The target is the protein component of bacterial ribonuclease P, the enzyme that trims the 5′ leader from precursor tRNAs. The site combines a helical stretch, several strands and nearby loops, with hydrophobic side chains lying among arginines. The binder is a nanobody, numbered sequentially along its chain rather than by an antibody scheme. Structures and outcomes here are computed, not measured: each change is judged by how a model rates the predicted interface.

Target sequence: MSPAAGKPPVPGSRHTLPKSERIRRRSEFSALFESGRRIHTGSLTVILGRNPSGTRRLGLVVGRRVAKTAVRRNRMKRLLREFFRLNKHRLPASQDILIVARKDFSSMKCQDLCGELEKALAGRMKA

Starting nanobody: EVQLVESGGGLVQAGGSLGLSCSASGLVSDLLITGWYRQAPGKQREFVARISIVGNTKYADTVKGRFTISRDNAKNTVYLQMNSLKPEDTAVYYCSSFDIHMYTYWGQGTLVTVSS

At the start, the nanobody's CDR1 and CDR2 loops face the helical stretch. Binder S29 and L31 form backbone hydrogen bonds to target R26, while binder L32, I53 and V54 together cover target R26, S27, S30 and F33. In CDR3, binder F98, I100, H101 and M102 meet a largely hydrophobic surface made of target F29, F33, T45, V61 and V100, and binder Y103 and Y105 reach target R65. This design is the current lead until a mutant displaces it.

The first mutant, I100M in CDR3, leaves computed binding about where it was. Isoleucine touches target F29 and V61, whereas methionine keeps F29 and lets go of V61. Binder L32 also picks up a contact with target F29. The contacts gained and lost may roughly balance, and the change is not kept.

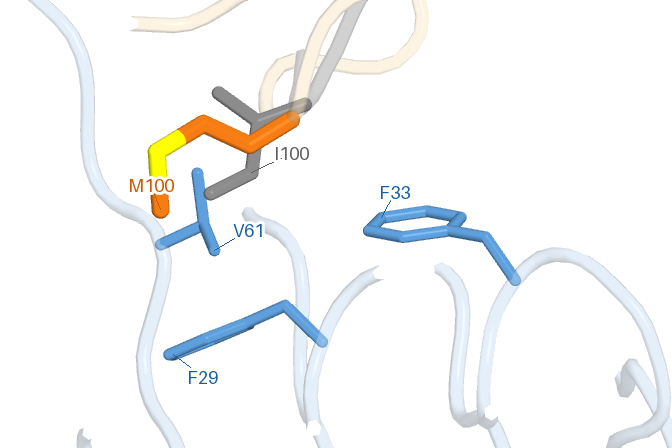
Binder change I100M beside target F29, F33 and V61, with the old side chain in gray, the new one in orange and target residues in blue. Each close-up shows one of several predicted models, with close polar atoms joined by dashes; the text follows the consensus of the predictions, so the two can differ.

I33F, in CDR1, gives a predicted gain. The isoleucine only grazes target E34, but phenylalanine lies against both E34 and the target's own F33. The larger ring probably fills space that isoleucine leaves open, offering a broad nonpolar surface to the target's ring and to the carbon stem of the glutamate. This mutant becomes the current lead.

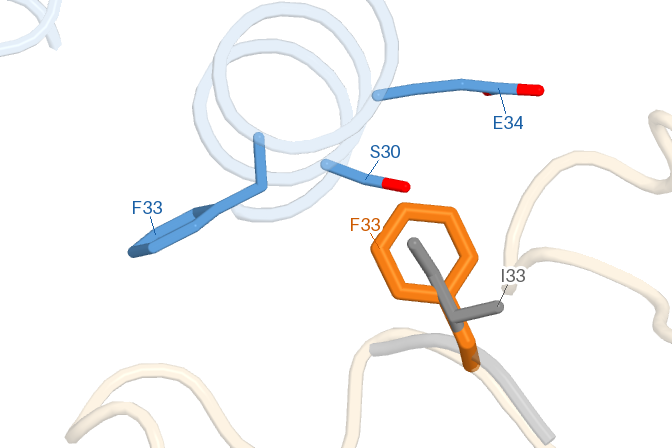
Binder change I33F with target S30, F33 and E34.

With I100F in CDR3, computed binding goes down. The ring retains isoleucine's contact with target V61 and reaches target R26, but it gives up target F29. A rigid, bulky side chain may be unable to settle against F29 from this position, since matching hydrophobicity does not guarantee matching shape. The current lead keeps its isoleucine.

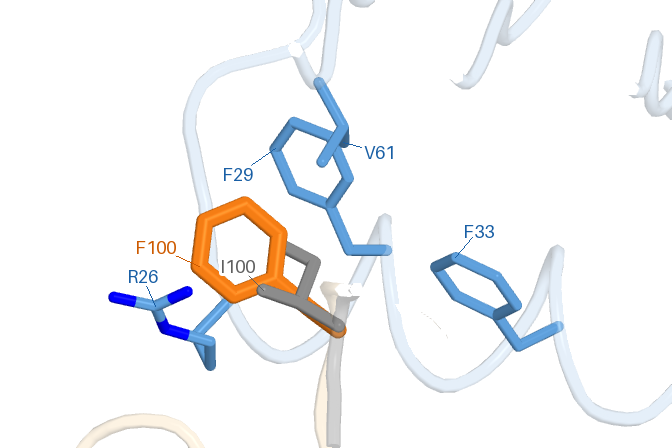
Binder change I100F with target R26, F29, F33 and V61.

I100M, now made on the design carrying I33F, outperforms the current lead in silico. Where isoleucine meets target F29 and V61, methionine meets target F29 and R26. Its flexible, unbranched chain plausibly extends toward the arginine without leaving the aromatic ring. The same change was neutral in the starting design, where it did not reach R26, so its value appears to depend on the rest of the binder. The current lead now carries I33F and I100M.

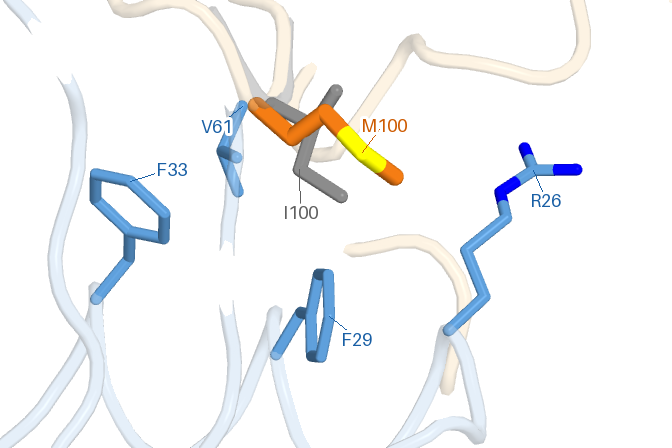
Binder change I100M with target R26, F29, F33 and V61.

In CDR2, the predicted effect of I53H is negative. Isoleucine rests against target R26 and S30, and histidine keeps only R26, which binder L32 now touches as well. A polar ring may be a poorer partner than an aliphatic group for the nonpolar part of the arginine side chain. The change is dropped.

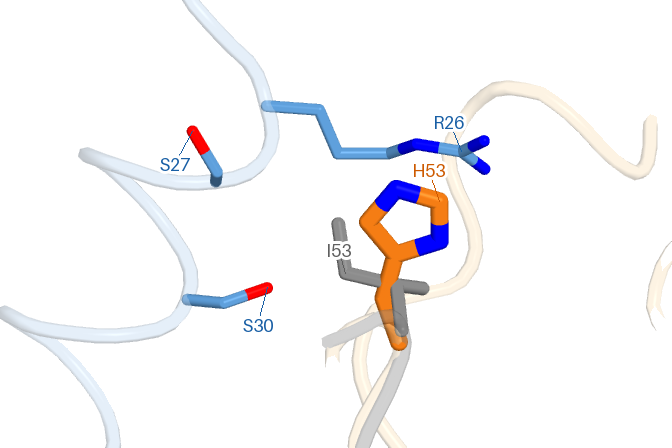
Binder change I53H with target R26, S27 and S30.

F33L, in the binder's CDR1, brings a large predicted loss. Phenylalanine sits against target F33 and E34, while leucine makes no lasting contact with the target. The salt bridge between binder R50 and target E34, present in the current lead, also disappears. Hydrophobic character alone seems insufficient here, and the ring may help hold the glutamate where R50 can pair with it. Phenylalanine stays.

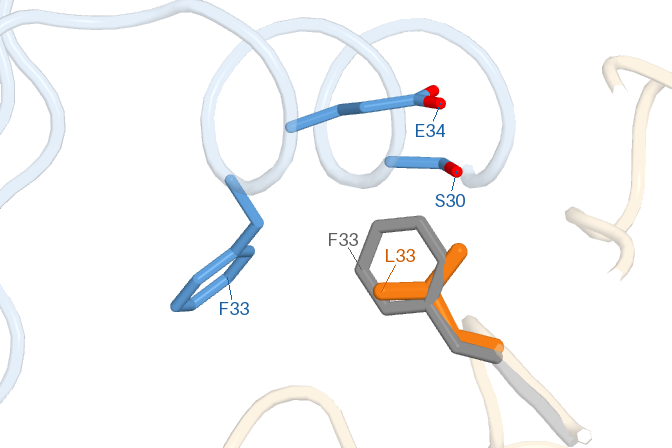
Binder change F33L with target S30, F33 and E34.

Computed binding falls sharply with H101L in CDR3. Histidine touches target V61, and leucine preserves that contact while adding target G63, so the contacts do not explain the result. Histidine's flat shape or polarity could matter to the loop, but that is conjecture. Touching more of the target is no assurance of a better prediction, and the current lead retains H101.

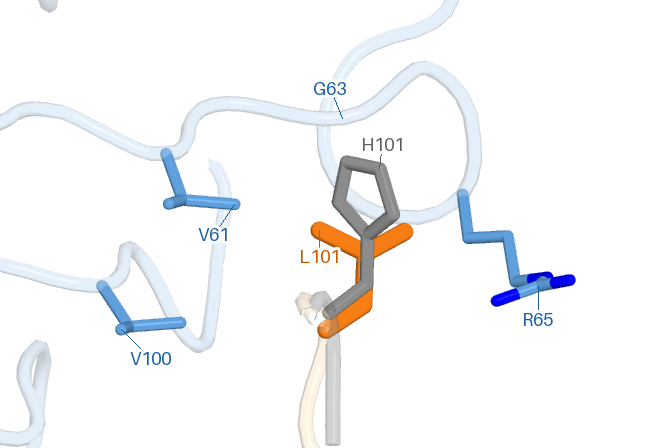
Binder change H101L with target V61, G63, R65 and V100.

S29D, in CDR1, has a neutral predicted effect. Aspartate makes the same backbone hydrogen bond to target R26 that serine does. An acidic group near an arginine might be expected to form a salt bridge, but none appears in the model, and a backbone bond need not depend on the side chain. Serine is retained.

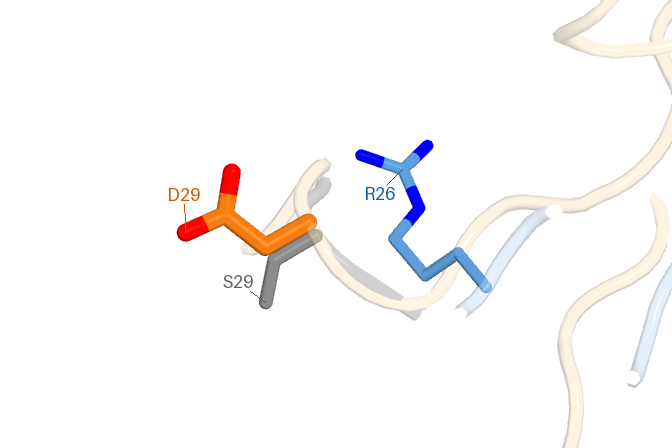
Binder change S29D with target R26.

The CDR1 mutant F33S underperforms in silico. The small, polar serine has no stable hold on the target, so the ring's contacts with target F33 and E34 are gone, and binder R50 again loses its salt bridge to E34. This fits the idea that the ring supports its neighbour's interaction, although the contacts do not show why serine costs less than leucine. The change is discarded.

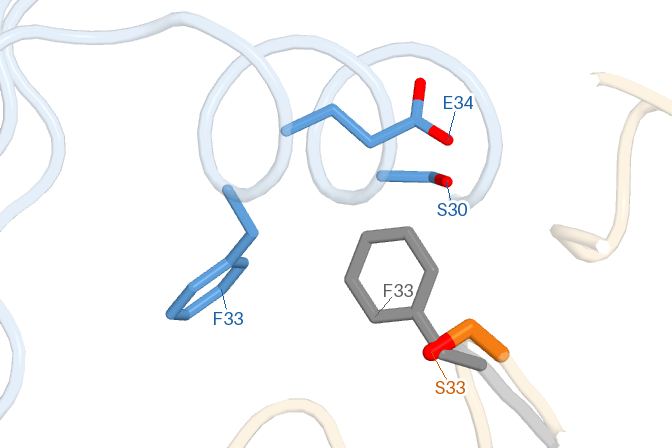
Binder change F33S with target S30, F33 and E34.

At the same binder position, F33Y produces a predicted loss. Tyrosine gives up the contacts with target F33 and E34 and merely brushes target R38, and the bridge from binder R50 to target E34 is lost once more. Tyrosine differs from phenylalanine only by a hydroxyl, which may be too bulky or too costly to bury and so displace the ring. The current lead keeps phenylalanine.

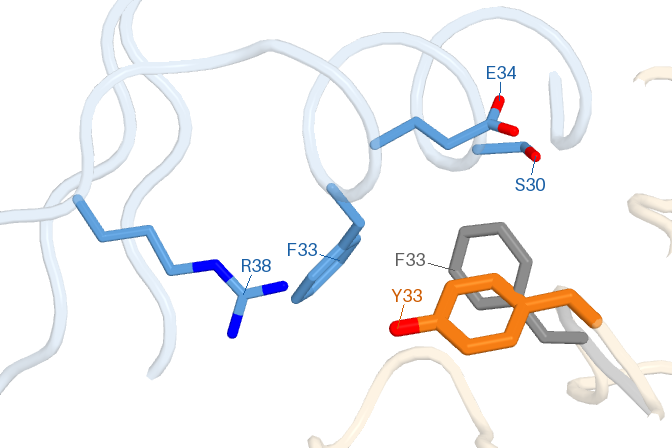
Binder change F33Y with target S30, F33, E34 and R38.

S29W, in CDR1, leaves computed binding essentially unchanged. The backbone hydrogen bond to target R26 persists, and the large indole adds no contact. Since serine, aspartate and tryptophan all fare alike, this position probably contributes through its main chain. The change is not carried forward.

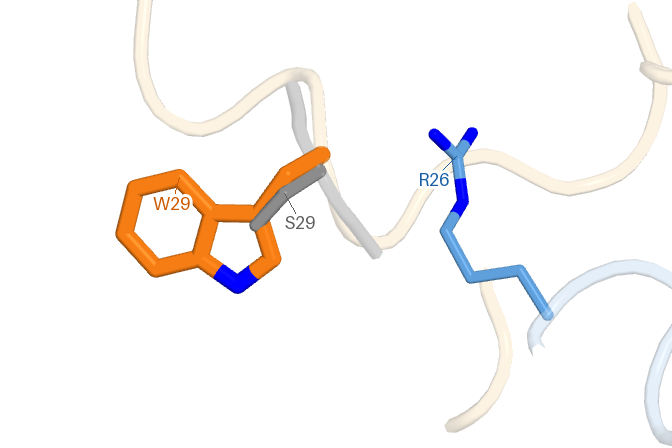
Binder change S29W with target R26.

Computed binding goes up with I53V in CDR2. Valine, one carbon smaller than isoleucine, stays against target R26 and loses target S30. Meanwhile binder V28 gains a backbone hydrogen bond to R26, and binder L32 comes into contact with the same arginine. The histidine mutant also lost S30 and gained the L32 contact, so those shifts cannot alone account for either outcome. What distinguishes valine is its small aliphatic side chain and the V28 bond, suggesting that it leaves room for CDR1 to close around the arginine. I53V joins I33F and I100M in the current lead.

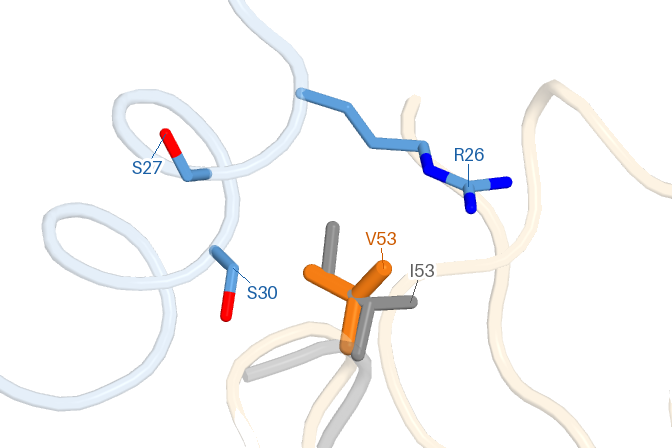
Binder change I53V with target R26, S27 and S30.

For M102L in CDR3, the predicted effect is negative. In the current lead, this methionine spans target F33, T45, V100 and R102. Leucine holds on to target F33 and V100 but no longer reaches T45 or R102. The two side chains are similar in volume, so methionine's length and flexibility are the likely advantage on this broad patch. Methionine remains.

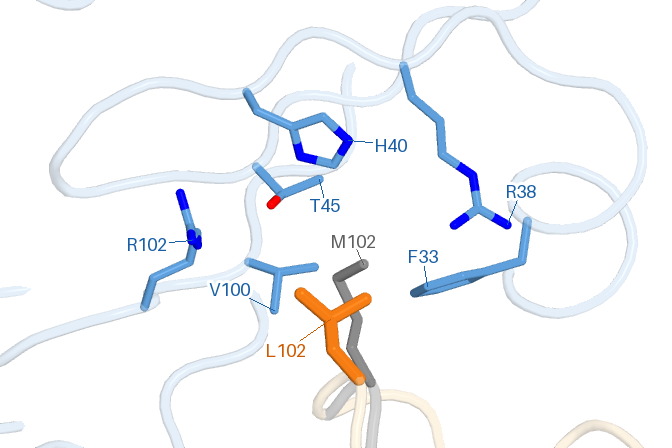
Binder change M102L with target F33, R38, H40, T45, V100 and R102.

M100Y, also in CDR3, underperforms in silico by a wide margin. Methionine's contact in the current lead is with target F29, which tyrosine exchanges for target V61. Binder L32 also loses its contact with target R26. Both aromatic residues tried here abandon F29 and fare worse, which suggests that F29 is the more valuable partner and that a ring fits this position poorly. The change is rejected.

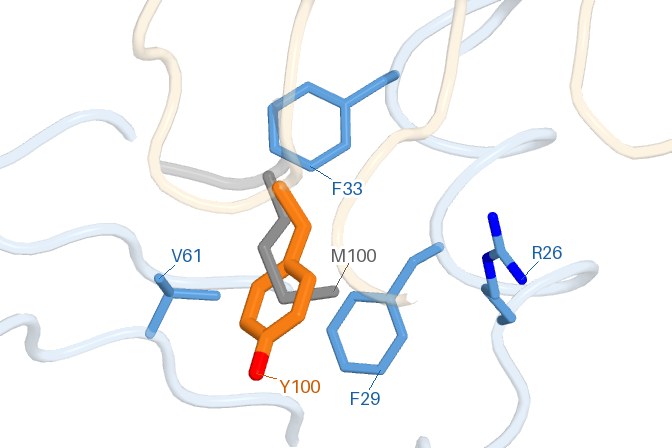
Binder change M100Y with target R26, F29, F33 and V61.

The CDR3 change Y105E makes no appreciable difference to predicted binding. Tyrosine forms a hydrogen bond to target R65, whereas glutamate makes only glancing contact with it despite the opposite charge. Either the hydrogen bond contributes little or a loose electrostatic attraction makes up for its loss. Tyrosine is kept.

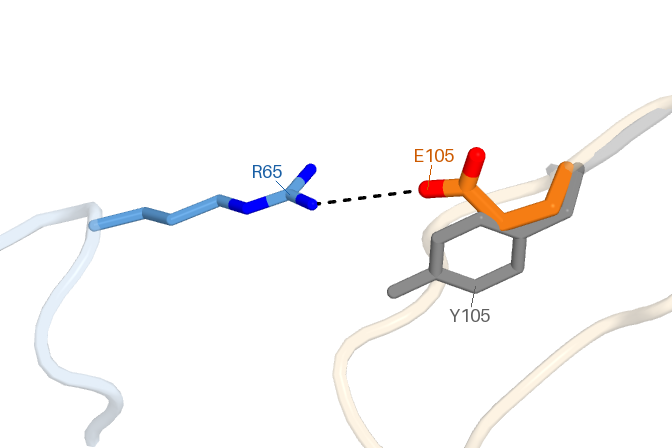
Binder change Y105E with target R65.

The best design overall carries I33F, I53V and I100M. It shows a large predicted gain over the starting nanobody, and its interface is modelled with confidence.

Final nanobody: EVQLVESGGGLVQAGGSLGLSCSASGLVSDLLFTGWYRQAPGKQREFVARISVVGNTKYADTVKGRFTISRDNAKNTVYLQMNSLKPEDTAVYYCSSFDMHMYTYWGQGTLVTVSS

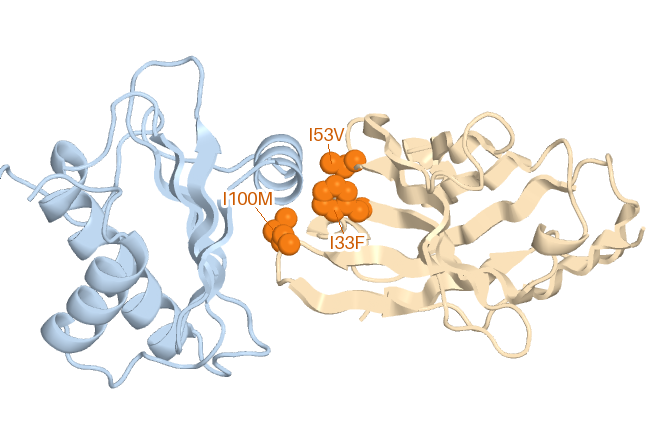
The whole final complex, with the target in pale blue, the binder in pale orange and the side chains that differ from the start as orange spheres.

The predictions favor a binder that covers target F29 and F33 with well-fitted nonpolar side chains and gives target R26 and E34 polar partners. At binder position 33, that means phenylalanine, which joins binder L32 and F98 around target F33, while binder R50 and N56 supply a salt bridge and a hydrogen bond to target E34. At position 53, the small aliphatic valine is preferred beside target R26, with backbone hydrogen bonds coming from binder V28 and S29. In CDR3, the predictions favor flexible methionines at position 100, against target F29, and position 102, reaching across to the strands, with histidine between them.

The changes to avoid, by the same predictions, are leucine, serine or tyrosine at binder position 33, histidine at 53, phenylalanine or tyrosine at 100, and leucine at 101 or 102. Positions 29 and 105 tolerate the replacements tried, but placing an acidic residue at either, near a target arginine, brings no predicted gain.